Researcher: The target is a bacterial DUF523 domain-containing protein: MMVLISACLLGIRCRYDNKILKLEPSQKKIINNLIKHEVLIPVCPEQLGGLPTPRSPAKIIKNKVMNEQGIDVTQNFKNGAVQIVKLAKIFKIKTVYLKNSSPSCGKSGITTKNLRKLPVKIYHI

The starting antibody Fv is: VH: QVQLVESGGGVVQPGRSLRLSCAASGFTFSSYPMHWVRQTPDRGLEWVAIIEQNPSRKFYADSVKGRFTISRDNYKNTLYLQMNSLRAEDTAVYFCARDPSVFRSKKDKEYWGQGTLVTVSS VL: DIQMTQSPSTLSASVGDRVTITCRASQSDPDFFAWYQQKPGKAPKLLIYKASTLYTGVPSRFSGSGSGTEFTLTISGLQPDDFVTYYCLQLLIPRTFGQGTKVEIK

Backbone model:
Amino acid sequence: MMVLISACLLGIRCRYDNKILKLEPSQKKIINNLIKHEVLIPVCPEQLGGLPTPRSPAKIIKNKVMNEQGIDVTQNFKNGAVQIVKLAKIFKIKTVYLKNSSPSCGKSGITTKNLRKLPVKIYHI
Amino acid sequence: QVQLVESGGGVVQPGRSLRLSCAASGFTFSSYPMHWVRQTPDRGLEWVAIIEQNPSRKFYADSVKGRFTISRDNYKNTLYLQMNSLRAEDTAVYFCARDPSVFRSKKDKEYWGQGTLVTVSS
Amino acid sequence: DIQMTQSPSTLSASVGDRVTITCRASQSDPDFFAWYQQKPGKAPKLLIYKASTLYTGVPSRFSGSGSGTEFTLTISGLQPDDFVTYYCLQLLIPRTFGQGTKVEIK
Repeated sequence: MMVLISACLLGIRCRYDNKILKLEPSQKKIINNLIKHEVLIPVCPEQLGGLPTPRSPAKIIKNKVMNEQGIDVTQNFKNGAVQIVKLAKIFKIKTVYLKNSSPSCGKSGITTKNLRKLPVKIYHI
Repeated sequence: QVQLVESGGGVVQPGRSLRLSCAASGFTFSSYPMHWVRQTPDRGLEWVAIIEQNPSRKFYADSVKGRFTISRDNYKNTLYLQMNSLRAEDTAVYFCARDPSVFRSKKDKEYWGQGTLVTVSS
Repeated sequence: DIQMTQSPSTLSASVGDRVTITCRASQSDPDFFAWYQQKPGKAPKLLIYKASTLYTGVPSRFSGSGSGTEFTLTISGLQPDDFVTYYCLQLLIPRTFGQGTKVEIK
């Protein structure tokens, strides 16, 4: 079965700081099991939305996504979320694993909000 | 200790070019976005430009777009401002600054250089 | 661009007075807002950030308030060193300063 996963959880250099994410033991167990049993499609919504790596970190503030320099990156985040939804539809995705604590992939993130419009199960890890 | 030292100011004729430098020390330069801010007695402070840690990400005030270019050399710990097609209204003291983020914590510190004077006159 | 209107341009006061400086933004700001003090011949010094948070080492007689489009700096009990110029700054890119308020001794 095909599963969408935040690319940084697989060690891909797509984080805002250009660092490889250090996984906790519980995260490693989940990801190793997914690698063994599923076909993984790695995605980074912020890169798909046109933001580079590295980039300034961002936060959701009111109705907008602002980076630490005071630049509005809301449209970049929305565009990335649209691409993730498109991928989920093309590959008939039923399960998505997203990095927690992120303005795109977190529980309140822009990508999460858009994915909730689909019949998909979302895990934040 | 953190230091920011501007240089390259001077007197130039309208339409000419000038390049300002800002030498940084006492911190990991490549980890911080950097700004240029200018000041005149009659117009006060005016933000000019920012360059992010990724040198390809640059943003300008409308008053300087298309004429000024901000750049950085992370190996030399130096910030630059290339000023082309200079006008009389560009006459100002130019400061470089390491501003804290808008998400600022109590531990973030703000640093400014001493400023360098640019005079554009015939 | 967010335009800032700072008032008054000049303020006459005596040592010990309480004074208030106001900035109005042309658009709502998510409290990414700062106040600066500047002495002649020196770089600006940060006083207040996030609209109301005092910067490290700044005396408690300085305070900031406001949200949305109206922001205020208050100086309670003016001291001799406070008779200088003050600027507000909104920090969304492109950043914009207020026009400045010169506080003069009466």

How does it sit?

Modeller: Mainly against the target's stretch from N67 to I71. Heavy-chain V102 and light-chain I93 make backbone hydrogen bonds with target E68 and G70, while heavy-chain F103 and light-chain F32 cover the neighbouring strands. Numbering is sequential along each chain. All structures and outcomes here are computed, not measured.

Researcher: The first candidate is heavy-chain P33L+R57Y+V102I+F103L. The original residues touch target Q69, P52, E68 and the K59 region, respectively. Is it beneficial?

Modeller: No, it is predicted to be strongly detrimental. No reliable pose emerges, so contacts cannot explain why. The starting design remains our reference.

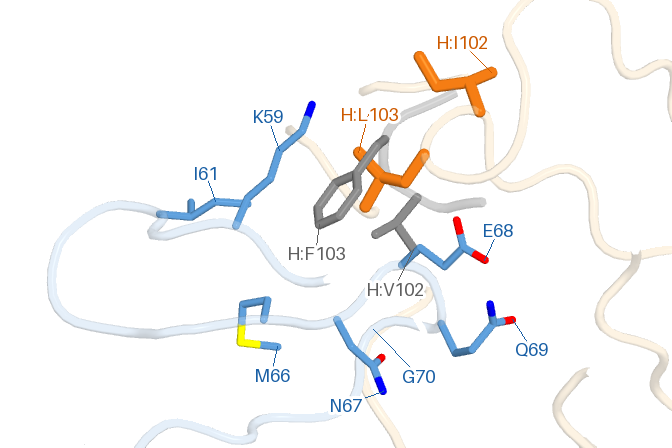
Heavy-chain V102I+F103L, overlaid on the earlier pose near target K59 and E68, with old side chains gray, new ones orange and target residues blue. Throughout, dashed lines are the polar contacts of just the one model drawn; the description keeps to bonds found in a majority of the models.

Researcher: Is binding worse or better with heavy-chain V102L plus light-chain I93V? These positions hold target E68 and G70/I71.

Modeller: Predicted binding is far better, making this the reference. Light-chain V93 preserves its contacts, and heavy-chain L102 and F103 both hydrogen-bond to target E68 through backbone. The reshaped side chains may seat the loops better, but neither mutation earns sole credit.

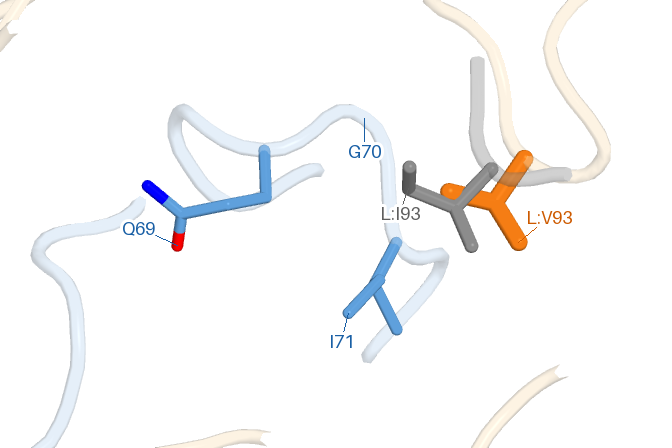
Light-chain I93V beside target Q69, G70 and I71.

Researcher: Does heavy-chain P33Y+N54Y plus light-chain V93L+R95T leave affinity intact? The old residues meet target Q69, P52, G70/I71 and Q69's backbone, respectively.

Modeller: No, predicted affinity drops. Heavy-chain Y33 reaches target S56, but light-chain T95 loses contact and heavy-chain E52 releases target N67. Those lost hydrogen bonds may outweigh the added bulk.

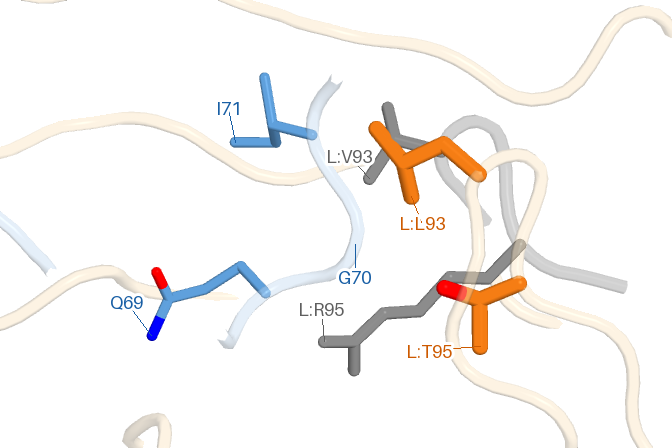
Light-chain V93L+R95T beside target Q69, G70 and I71.

Researcher: Would heavy-chain R57Y+R104I plus light-chain L92I+R95K be a gain or a loss? The heavy-chain arginines touch target P52 and Y16/P57; light-chain L92 grazes M66/G70, and R95 bonds to Q69's backbone.

Modeller: Neither, by prediction, so the reference stands. Heavy-chain I104 loses contact, but light-chain I92 rests against target M66 and K95 keeps the backbone bond. Lysine apparently can replace arginine as a long hydrogen-bond donor.

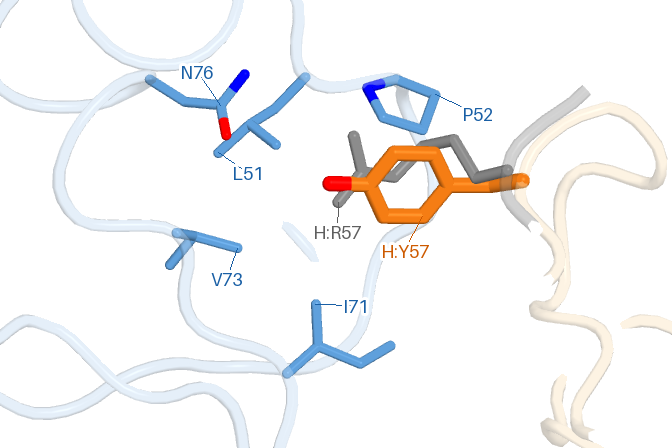
Heavy-chain R57Y near target L51 and P52.

Researcher: Briefly: heavy-chain P100L+S101K plus light-chain L91K, and binding? Heavy-chain P100 has no lasting contact, S101 hydrogen-bonds to target E68, and light-chain L91 skims Q69/G70.

Modeller: It improves predicted binding and becomes the reference. Heavy-chain K101 lies against target E68, and H35 gains a hydrogen bond to Q69. Light-chain K50 no longer sits close to the like-charged target K59. Better charge matching may contribute.

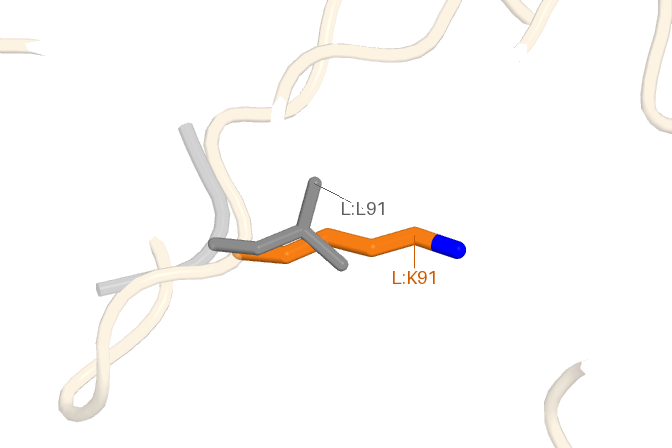
Light-chain L91K, with no target residue close enough to draw.

Researcher: Is heavy-chain I50H+Q53H+K101H plus light-chain F32N beneficial? The present residues touch target Q69/I71, R55, E68 and I61/E68/G70, respectively.

Modeller: No, the prediction is much worse, without a dependable pose. Making two hydrophobic contact residues polar could be costly, though no contacts confirm that.

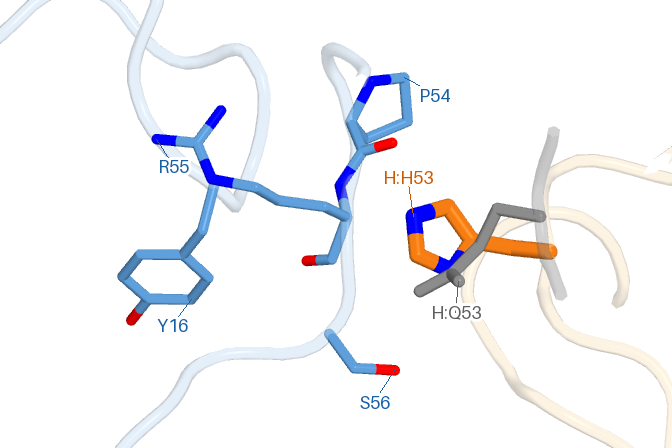
Heavy-chain Q53H near target P54, R55 and S56.

Researcher: Worse or better with heavy-chain D99E plus light-chain K91G+L92K+V93I? The first three lightly brush the target around Q69 and G70; light-chain V93 holds G70/I71.

Modeller: Neither; predicted binding is about unchanged, and we keep the reference. Heavy-chain K101 forms a salt bridge with target E68, but E99 brings negative charge nearby, perhaps offsetting it. Light-chain I93 keeps valine's contacts, suggesting either fits.

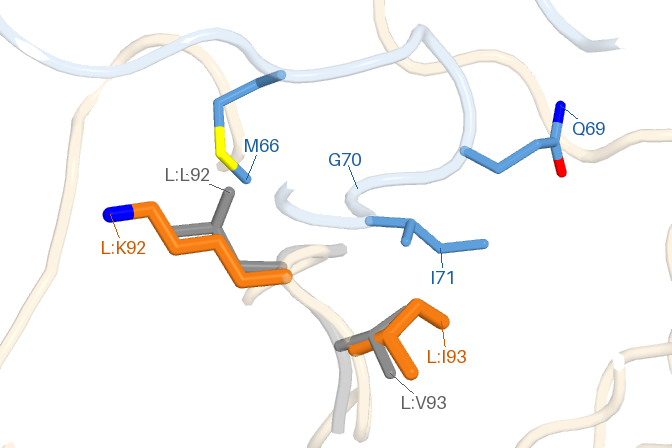
Light-chain L92K+V93I beside target M66, G70 and I71.

Researcher: Does heavy-chain E52Q+R57E+D99K preserve affinity? E52 hydrogen-bonds to target N67, R57 touches P52, and D99 grazes Q69.

Modeller: No, computed affinity falls. Heavy-chain Q52 bonds to target S56 instead, and L102 loses its bond to E68. A carboxylate may be the better partner for target N67's amide.

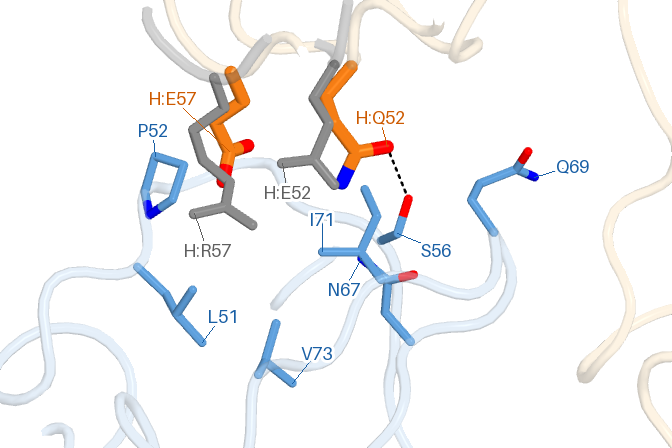
Heavy-chain E52Q+R57E near target P52, S56 and N67.

Researcher: Gain or loss for heavy-chain N54S+R104P+D108S plus light-chain D31E? Heavy-chain N54 and R104 touch target P52 and Y16, D108 has no steady partner, and light-chain D31 salt-bridges to K59.

Modeller: A predicted gain, and the new reference. Heavy-chain P104 and S108 stay clear of the target, and the K59 salt bridge goes. Heavy-chain D99 now hydrogen-bonds to target Q69, despite nearing negative E68. Proline may stabilize the loop's shape, but the contacts leave the cause unclear.

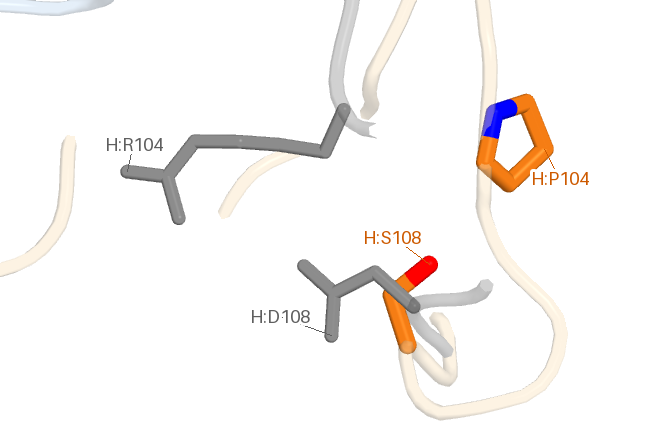
Heavy-chain R104P+D108S, with the old binder overlaid on the new pose and no target residue close enough to draw.

Researcher: Briefly: heavy-chain R57P+D99G? R57 touches target P52, and D99 bonds to Q69.

Modeller: It impairs predicted binding. Heavy-chain P57 still meets target P52, but G99 loses contact. The missing hydrogen bond or altered backbone flexibility could be responsible.

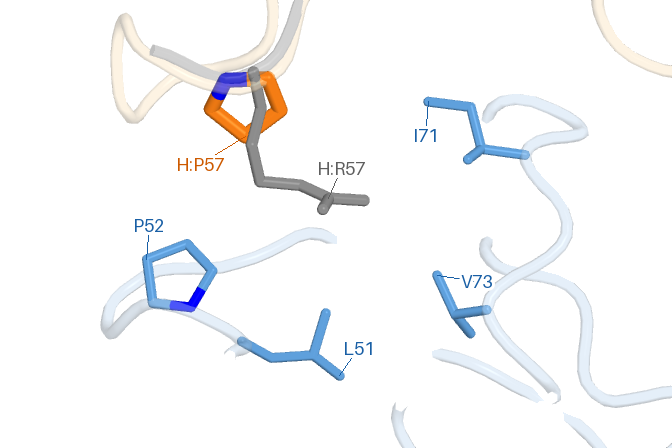
Heavy-chain R57P near target L51 and P52.

Researcher: Can heavy-chain P33L+F103T be considered beneficial? P33 rests against target Q69, and F103 against K59 and I61.

Modeller: No, it is predicted to be highly detrimental. Heavy-chain T103 loses contact, probably being too small to cover that strand. Heavy-chain L33 still touches target Q69, but I50 loses Q69 and I71. Both candidates combining P33L with replacement of F103 fare badly, so the effects remain entangled.

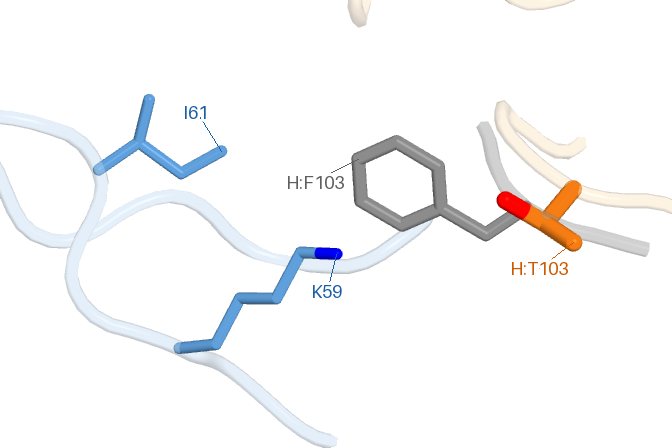
Heavy-chain F103T near target K59 and I61.

Researcher: Worse or better with heavy-chain H35R plus light-chain D29F+L92T? Heavy-chain H35 bonds to target Q69; light-chain D29 salt-bridges to K62, and L92 touches M66.

Modeller: Worse, as modelled. Heavy-chain R35 and light-chain T92 keep their partners, but light-chain F29 finds none. Losing the charge pair with target K62 is a plausible cause.

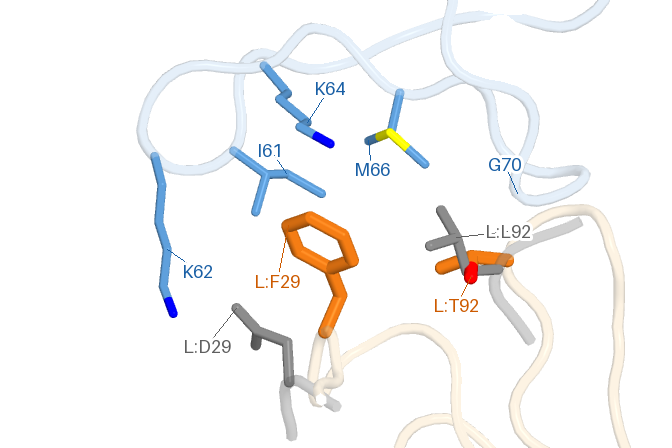
Light-chain D29F+L92T near target K62 and M66.

Researcher: Does affinity survive heavy-chain L100M plus light-chain F32D? L100 grazes target E68/Q69, while F32 covers I61 and M66.

Modeller: No, predicted affinity drops sharply. Neither new residue holds contact, and heavy-chain F103 and light-chain L92 also lose target I61 and M66, respectively. A short, charged aspartate probably cannot replace an aromatic ring on this hydrophobic patch.

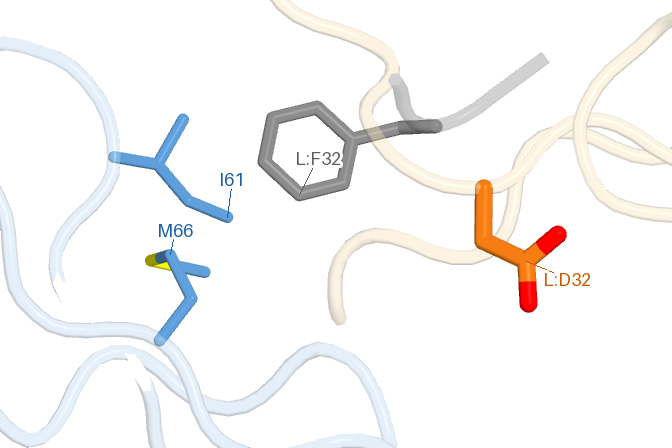
Light-chain F32D near target I61 and M66.

Researcher: Gain or loss for heavy-chain E52N+K101S plus light-chain V93W? Heavy-chain E52 bonds to target N67, K101 now salt-bridges to E68, and light-chain V93 holds G70/I71.

Modeller: A predicted loss. Light-chain W93 retains the backbone bond but fits less closely against target G70. Both heavy-chain polar links disappear, which probably contributes.

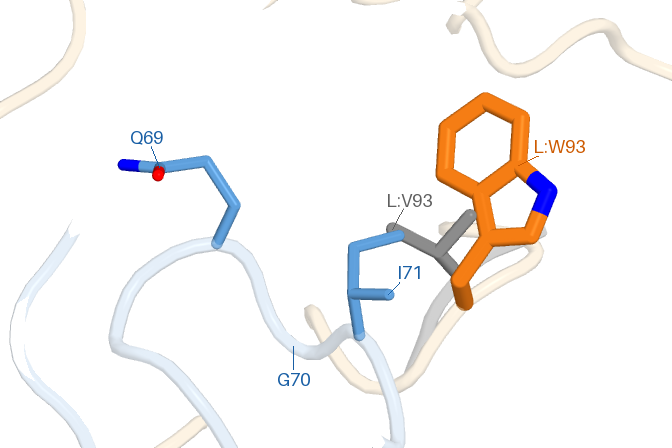
Light-chain V93W beside target Q69, G70 and I71.

Researcher: Which design is best overall?

Modeller: The one carrying heavy-chain N54S+P100L+S101K+V102L+R104P+D108S and light-chain D31E+L91K+I93V. It is predicted to bind far better than the start, with a confidently modelled interface: VH: QVQLVESGGGVVQPGRSLRLSCAASGFTFSSYPMHWVRQTPDRGLEWVAIIEQSPSRKFYADSVKGRFTISRDNYKNTLYLQMNSLRAEDTAVYFCARDLKLFPSKKSKEYWGQGTLVTVSS VL: DIQMTQSPSTLSASVGDRVTITCRASQSDPEFFAWYQQKPGKAPKLLIYKASTLYTGVPSRFSGSGSGTEFTLTISGLQPDDFVTYYCLQKLVPRTFGQGTKVEIK

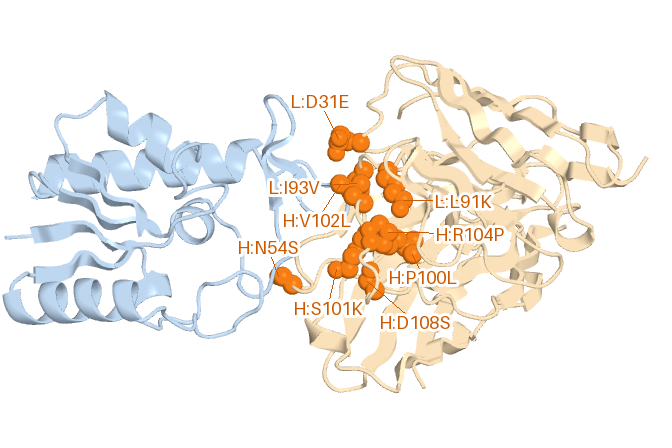
The final complex, target pale blue and binder pale orange, with changed side chains as orange spheres.

Researcher: What does this target want from a binder?

Modeller: The predictions favor backbone pairing with target E68 and G70, through leucine at heavy-chain 102 and valine or isoleucine at light-chain 93. They favor phenylalanines at heavy-chain 103 and light-chain 32 over the target's K59, I61 and M66 surface, and hydrophobic heavy-chain I50 against I71.

Around these, they favor heavy-chain E52 for target N67, heavy-chain K101 for E68, and light-chain D29 for K62. Target Q69 suits hydrogen bonds from heavy-chain H35, an acid at heavy-chain 99, and arginine or lysine at light-chain 95.

They disfavor small polar replacements for those phenylalanines, bulkier residues at heavy-chain 33, and removing those polar partners. Every candidate combines mutations, so each individual preference remains an inference.